# Design review: a minibinder for a PqqD family protein

The target is a PqqD family protein from Bacteroidales.

Target sequence: MKIKKGFTLHQVGDEYIIMQSGTGNVDFSNIISLNPTAARLWKSVEGKEFDVKMLTIYLTEHYEVEADTAACDARQVIKDWLKAGIIE

Starting binder sequence: SKPKLEPGDLANQLVEFNAGNGGEPISKREIDETGEIIMIFASATRDALDAGKSEDEMEAAVLEAAKGSPKARRVAKEFLALIKRELREARENK

Structure prediction before any mutation:
């Protein structure tokens, strides 16, 4: 999986938002907010091919969390990002 | 020492703001004050661009929407810096 073309993460105040820039335009109609943990996950995979295992490893390396819980959370994140249409 | 990952933290990680659809979120976590402020600014930006207004007029619309509080003014400065950068990059990409 990878982040779809043109989706970038930004911080505005204490909010993390994702916007899409297309060729010659910026899409202000759909803005996506991520919480801080999800924003860190997003940054860890920017510009990379990734999968559930990569996100799981990130969680276990940076958080006090059991491996099975981290894998469950990683699968949920991928499900949500696929549903939101920001990864492929 | 690593921070603890709270159960359910990532289950509520994402909110979609659909400014074109009246700013109604599509998936839910509780929207905080900063998120609500950003929704207002995104709507003001879209409305200005749809009306064919200049970037200066768009900036004035966002700043007008921000007059209500110091936090909104602070968020507006950051939001406008972001939008100006994204619009500049879009122009440079043709």
């Amino acid at each position: 999986m990878k982040i779809k073309k043109g989706f970038t993460l930004h911080q505005v105040g204490d909010e993390y938002i994702i916007m899409q820039s297309g060729t010659g335009n910026v899409d202000f109609s759909n803005i996506i907010s991520l919480n801080p943990t999800a924003a860190r996950l997003w940054k860890s995979v920017e510009g990379k091919e990734f999968d559930v295992k990569m996100l799981t490893i990130y969680l276990t390396e940076h958080y006090e969390v059991e491996a099975d819980t981290a894998a469950c959370d990683a699968r949920q994140v991928i499900k949500d990002w696929l549903k939101a249409g920001i990864i492929e | 020492s690593k921070p603890k990952l709270e159960p359910g933290d990532l289950a509520n990680q994402l909110v979609e703001f659909n400014a074109g659809n009246g700013g109604e979120p599509i998936s839910k976590r509780e929207i905080d004050e900063t998120g609500e402020i950003i929704m207002i600014f995104a709507s003001a930006t879209r409305d200005a661009l749809d009306a064919g207004k200049s970037e200066d007029e768009m900036e004035a619309a966002v700043l007008e929407a921000a007059k209500g509080s110091p936090k909104a003014r602070r968020v507006a400065k950051e939001f406008l810096a972001l939008i100006k950068r994204e619009l500049r990059e879009a122009r440079e990409n043709k």

All structures and outcomes described here are computed predictions, and none has been measured.

## Trial 1: Glu78Lys and Ala90Arg

Both mutations lie in helix 3 of the starting design, the first parent. Glu78 hydrogen-bonds to the backbone of target Gly13, and Ala90 rests against target Gly24 and Asn25. The predicted effect is strongly negative, so the parent stays. The variant cannot be placed reliably on the target, leaving no contacts to show which mutation is responsible.

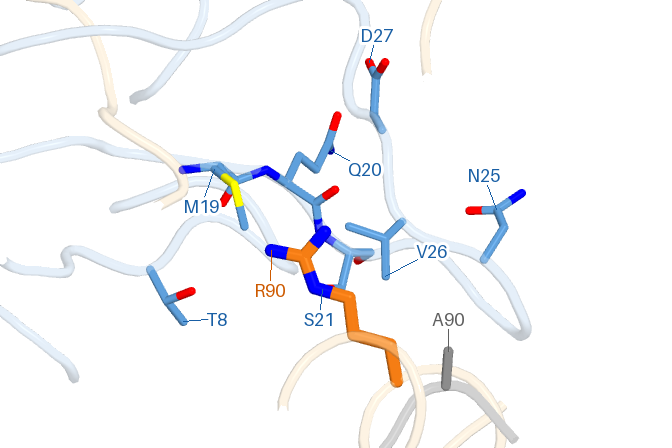
Ala90Arg overlaid on the parent's pose, with the old side chain gray, the new one orange, and target residues including Ser21, Asn25 and Val26 blue. Only one of the repeated predictions is pictured each time, with dashes for its possible hydrogen bonds; the text counts only contacts that most of the models share.

## Trial 2: Asp9Thr

Binder loop residue Asp9 hydrogen-bonds to target Asn35 and Thr37. The predicted effect is neutral, and the parent is kept. Threonine retains the backbone bond to Asn35 and trades the side-chain bonds for packing against Thr37, apparently an even exchange.

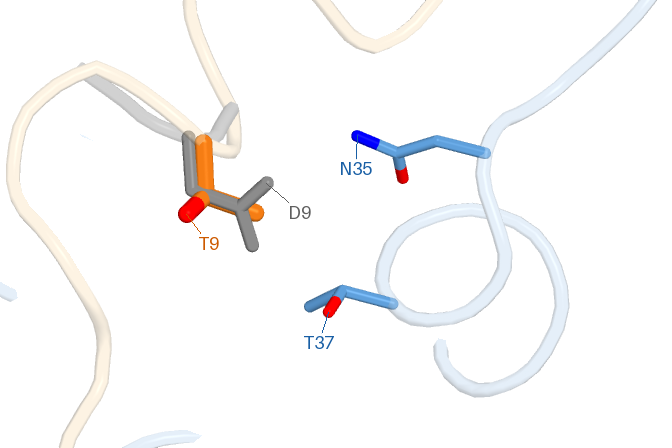
Asp9Thr beside target Asn35 and Thr37.

## Trial 3: Leu14Phe and Phe17Glu

In the binder's strand, Leu14 contacts target Ile32, Leu34 and Ala84, while Phe17 pairs with the backbone of target Ile31 and packs against Ile31 and Ser33. The variant is expected to be a weaker binder and is dropped. Phe14 reaches only Ile32, and Glu17 holds no stable contact. Either change could loosen the strand pairing.

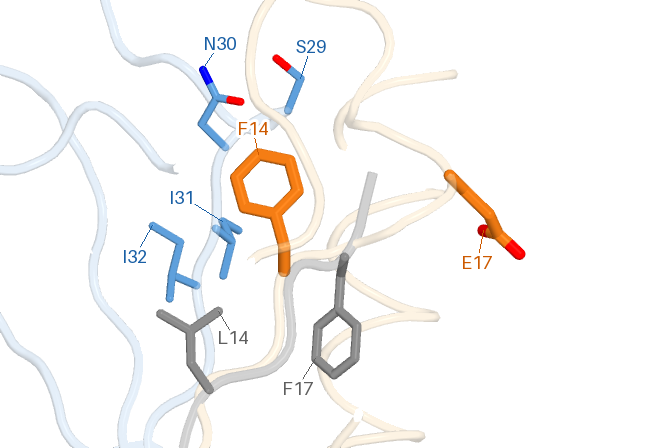
Leu14Phe and Phe17Glu near target Ser29 through Ile32, with the parent overlaid on the new pose.

## Trial 4: Ile83Ala

Ile83, in binder helix 3, touches target Met19 and Phe28. Here the predicted effect is positive, and the variant becomes the parent. Ala83 gives up Met19 but still meets Phe28, which now also contacts binder Phe79. The smaller side chain probably lets the target's ring settle more fully against the helix.

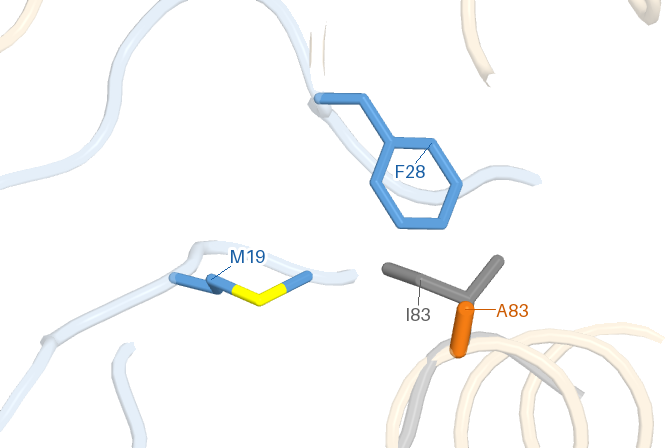
Ile83Ala with target Met19 and Phe28.

## Trial 5: Asp32Ser and Gly35Met

Binder loop residue Asp32 sits near the similarly charged target Glu15, which Gly35 of binder helix 1 only grazes. A stronger binder is expected, and both mutations carry forward. Ser32 hydrogen-bonds to Glu15, while Met35 lies against target Glu15 and Ile17. Reduced repulsion and added packing may both contribute, though this trial cannot separate them.

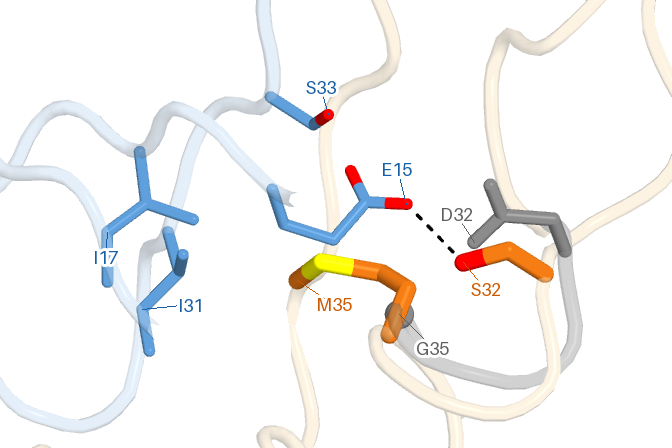
Gly35Met and Asp32Ser with target Glu15, Ile17, Ile31 and Ser33.

## Trial 6: Glu86Leu and Lys94Gln

Glu86, in binder helix 3, contacts target His10 and Val26 and hydrogen-bonds to Ser21. The binder's terminal Lys94 brushes target Thr23 and Gly24. The pair has a positive predicted effect and joins the parent. Leu86 packs against target Met19 and Val26, and Gln94 settles onto Thr23 and Gly24. Leucine plausibly suits its nonpolar neighbours, but either mutation could supply the gain.

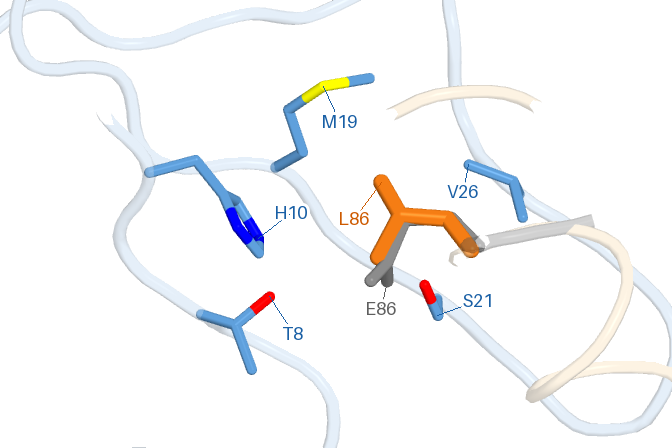
Glu86Leu among target His10, Met19, Ser21 and Val26.

## Trial 7: Lys2Thr and Thr45Trp

Near the binder's N-terminus, Lys2 bonds to the backbone of target Thr60 and lies along His62 and Tyr63. Thr45, in binder helix 1, touches target Phe28. The predicted effect is negative, leaving the parent unchanged. Thr2 contacts target Tyr63 and Glu64 but loses the bond, while Trp45 keeps Phe28 and bonds to the backbone of target Val26. Lost reach at position 2 or extra bulk at 45 may outweigh that addition.

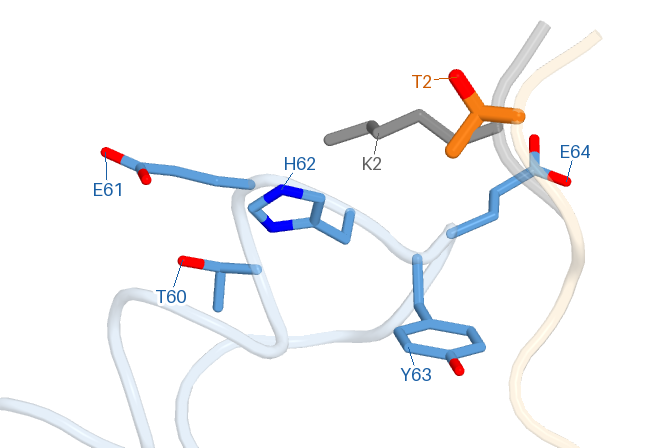
Lys2Thr beside target Thr60 through Glu64.

## Trial 8: Glu78Leu and Leu82His

In binder helix 3, Glu78 bonds to the backbone of target Gly13, and Leu82 leans on target His10. This variant is expected to be a much weaker binder and is set aside. Leu78 now contacts target His10 and Met19, while His82 moves to target Met19 and Gln20. The changed partners suggest that the helix shifts, perhaps because leucine cannot replace the glutamate's hydrogen bond.

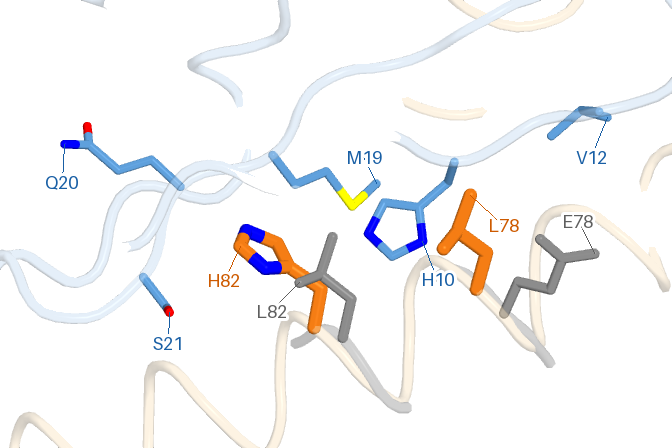
Leu82His and Glu78Leu near target His10, Met19 and Gln20, with the parent overlaid on the new pose.

## Trial 9: Leu14Asn and Ser32Ala

Binder Leu14 covers target Ile32, Leu34 and Ala84, and binder Ser32 bonds to target Glu15. With a negative predicted effect, neither mutation is kept. Asn14 only skims Ile32, and Ala32 scarcely reaches Glu15. Losing the nonpolar packing, the hydrogen bond or both is the likely cost.

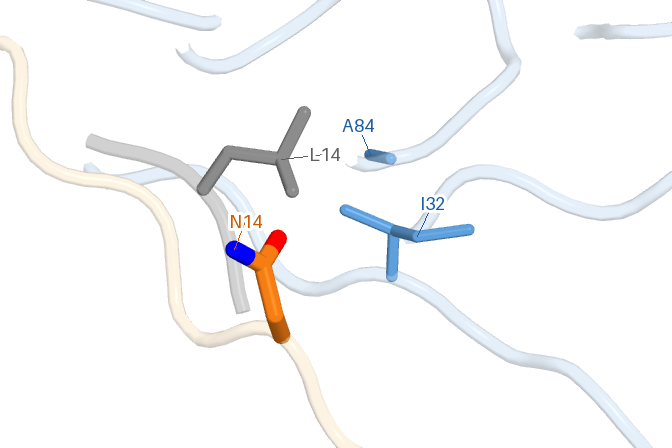
Leu14Asn near target Ile32 and Ala84, with the parent overlaid on the new pose.

## Trial 10: Arg29Gln

In the current parent, binder loop residue Arg29 has no consistent partner on the target. Predicted binding is essentially unchanged, and arginine stays. Gln29 finds no lasting partner either, suggesting that this position contributes little.

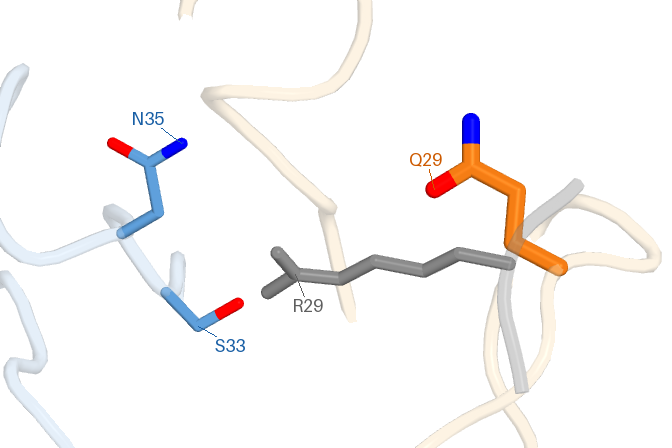
Arg29Gln with target Ser33 and Asn35.

## Trial 11: Leu14Phe and Ala19Gly

Binder Leu14 sits against target Ile32, Leu34 and Ala84. Just beyond the binder's strand, Ala19 touches target Ser29 and pairs with its backbone. The result is expected to be a weaker binder, so the parent stands. Phe14 again keeps only Ile32, and Gly19 makes no persistent contact. The ring may fit poorly, and glycine's flexibility may fray the strand's end.

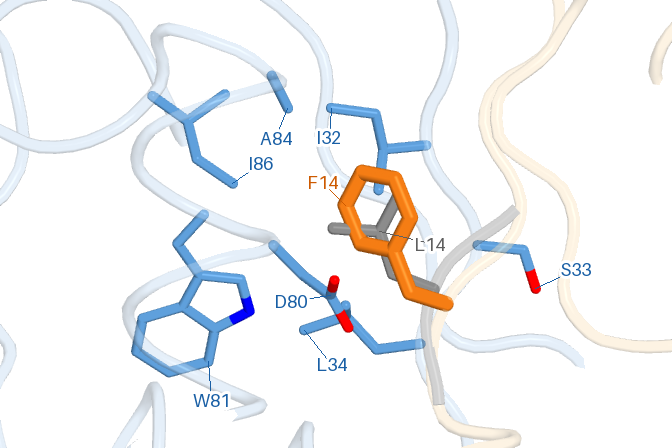
Leu14Phe among target residues including Ile32, Leu34 and Ala84.

## Trial 12: Leu49Tyr and Gln94Arg

Leu49, in binder helix 1, contacts target Phe28, while binder Gln94 meets target Thr23 and Gly24. The predicted effect is negative, and both are retained unmutated. Tyr49 still touches Phe28, but binder Phe79 no longer does, and Arg94 keeps only Gly24. Disturbed packing at either site could explain the decline.

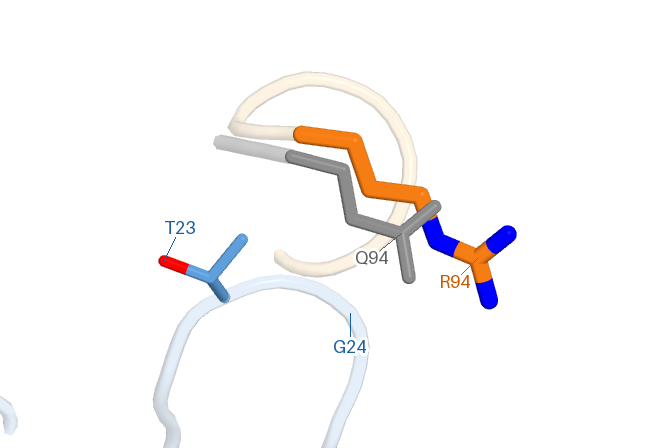
Gln94Arg beside target Thr23 and Gly24.

## Trial 13: Leu10Arg and Glu78Arg

Binder loop residue Leu10 nestles among Thr37, Ala38, Leu41, Leu59, Asp73 and Val77 of the target's helices. Binder Glu78 bonds to the backbone of target Gly13. A weaker binder is expected, and the variant is dropped. Arg10 forms a salt bridge with Asp73 and a backbone bond to target Asn35 but abandons the other pocket residues. Arg78 merely brushes target Gln11 and Val12. The new polar contacts probably cannot repay the lost packing and Gly13 bond.

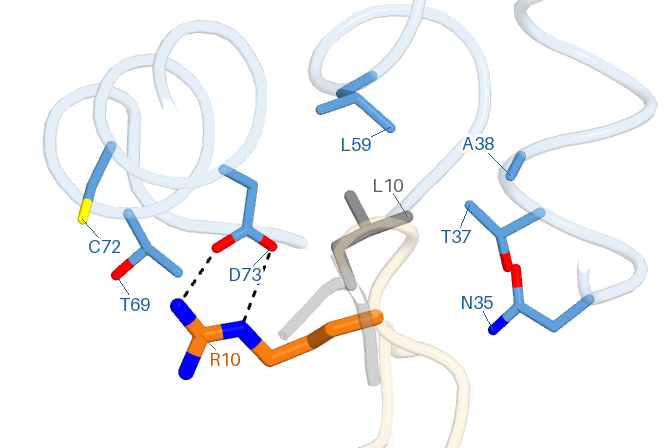
Leu10Arg with target residues including Asn35, Thr37, Leu59 and Asp73.

## Trial 14: Asp9Glu and Leu86Tyr

Binder Asp9 bonds to target Asn35 and Thr37, and binder Leu86 contacts target Met19 and Val26. The predicted effect is strongly negative, and the parent remains. Glu9 still bonds to Thr37 and, through its backbone, to Asn35. Tyr86 keeps leucine's partners and adds contacts, including hydrogen bonds to target Thr8 and His10. The binder's strand loses touch with target Ala84, but the contacts do not readily explain so large a drop.

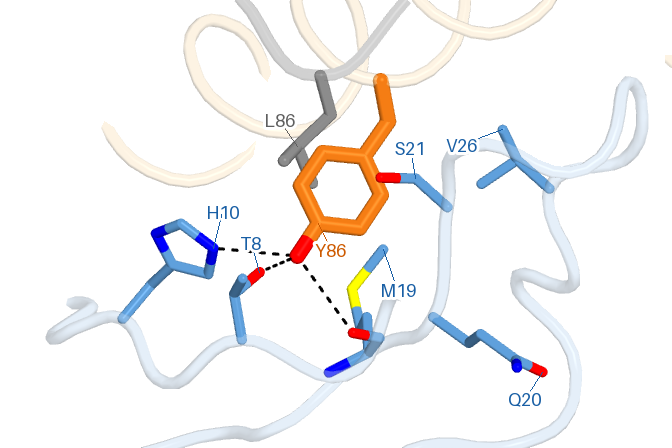
Leu86Tyr among target Thr8, His10, Met19, Ser21 and Val26.

## Trial 15: Leu5Lys and Gln13Asp

In the binder's N-terminal loop, Leu5 contacts target Tyr63 and Val65 and pairs with the Glu64 backbone. Binder Gln13 pairs with the backbone of target Asn35, touches Ala38 and Val77, and hydrogen-bonds to Asp80 and Trp81. Expected to be a weaker binder, the variant is not kept. Lys5 retains only Tyr63, and Asp13 hardly reaches Asn35. Lysine may pack less well, while the shorter aspartate may be repelled by Asp80.

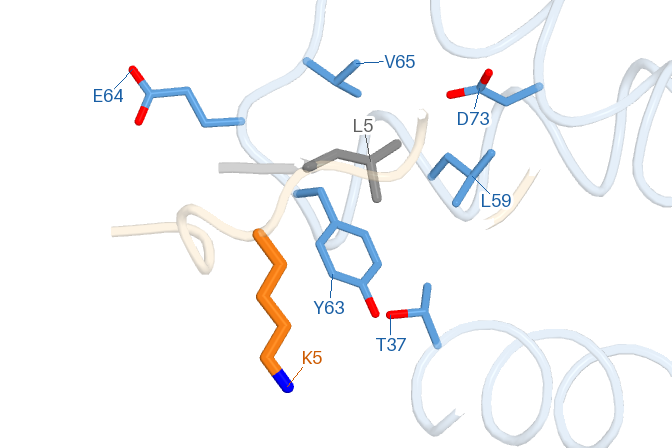
Leu5Lys near target residues including Tyr63, Glu64 and Val65.

## Trial 16: Met39Asn and Ala90Trp

Met39, in binder helix 1, touches target Ile31. Binder Ala90 lies against target Gly24 and Asn25, sharing a backbone bond with Gly24. The predicted effect is negative, so neither mutation advances. Asn39 nearly loses Ile31. Trp90 keeps both neighbours, but binder Gln94 leaves target Thr23 and Gly24. Lost nonpolar contact or crowding of that target loop may be responsible.

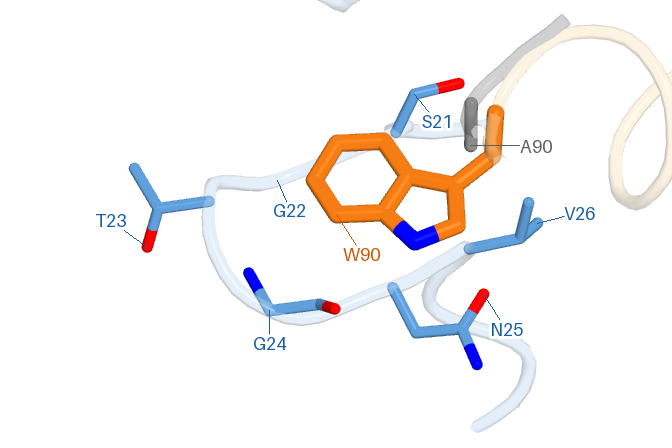
Ala90Trp beside target Ser21 through Val26.

## Trial 17: Met35Thr

Binder Met35 packs against target Glu15 and Ile17. This single mutation is expected to give a weaker binder, and methionine stays. Thr35 hydrogen-bonds to Glu15 but no longer reaches Ile17, suggesting that a long nonpolar side chain is worth more here than another polar contact.

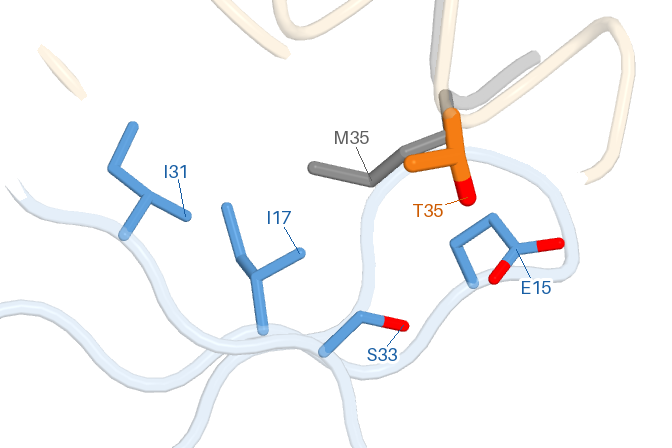
Met35Thr with target Glu15, Ile17, Ile31 and Ser33.

## Trial 18: Asp9Lys and Gln13Arg

Binder Asp9 bonds to target Asn35 and Thr37, while binder Gln13 bonds to target Asn35, Asp80 and Trp81. Together the mutations have a negative predicted effect and are discarded. Lys9 keeps only its backbone bond to Asn35, and Arg13 exchanges all of glutamine's contacts for a salt bridge with target Glu15. That distant partner suggests a rearranged interface.

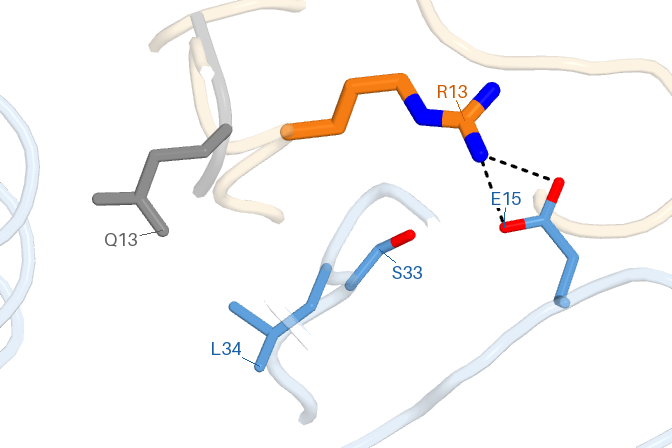
Gln13Arg near target Glu15, Ser33 and Leu34, with the parent overlaid on the new pose.

## Trial 19: Leu10Phe and Met35Asn

Binder Leu10 fills the pocket between the target's helices, and binder Met35 covers target Glu15 and Ile17. The variant is expected to be a weaker binder, and the parent holds. Phe10 touches the same residues as leucine, while Asn35 bonds to target Glu15 and Ser33 but loses Ile17. The resemblance to Met35Thr points to position 35, although phenylalanine may also carry a cost.

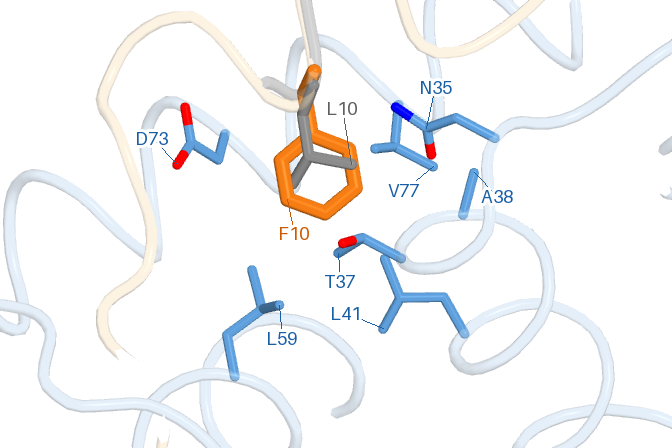
Leu10Phe among target Thr37, Ala38, Leu41, Leu59, Asp73 and Val77.

## The best design

The best design comes from trial 6 and carries Asp32Ser, Gly35Met, Ile83Ala, Glu86Leu and Lys94Gln. It is expected to be a much stronger binder than the starting design, and its interface is predicted with confidence.

Final binder sequence: SKPKLEPGDLANQLVEFNAGNGGEPISKREISETMEIIMIFASATRDALDAGKSEDEMEAAVLEAAKGSPKARRVAKEFLALAKRLLREARENQ

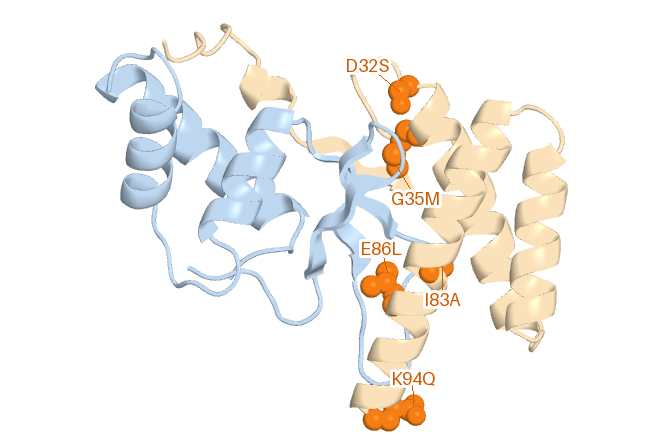
The final complex, with the target pale blue, the binder pale orange, and side chains that differ from the start as orange spheres.

## What this target wants from a binder

The predictions favor an extended binder segment that pairs with the backbone of target Ser29, Ile31, Ser33 and Asn35. Binder Leu10 fills the helical pocket, Leu14 covers target Ile32, Leu34 and Ala84, and the neutral amide of Gln13 bonds to target Asp80 and Trp81. Binder Lys2 and Leu5 hold the loop around target Tyr63. These positions change only in paired mutations, so their individual importance is inferred.

Near target Glu15 and Ile17, the predictions favor an uncharged hydrogen-bonding residue at binder position 32 and a long nonpolar one at 35. Around target Phe28, they favor a small residue at binder position 83, surrounded by Thr45, Leu49, Phe79 and Leu87. Single mutations support Met35 and Ala83 directly. Evidence from pairs also favors binder Glu78 for the target Gly13 backbone, Leu86 for target Met19 and Val26, and Ala90 and Gln94 beside target Gly24. Binder position 29 tolerates glutamine, and position 9 tolerates threonine.

The predictions argue against charges at the nonpolar anchors or at binder position 13, an acid at 32, bulkier residues at 14, 86 or 90, and giving up nonpolar packing for an extra hydrogen bond or salt bridge.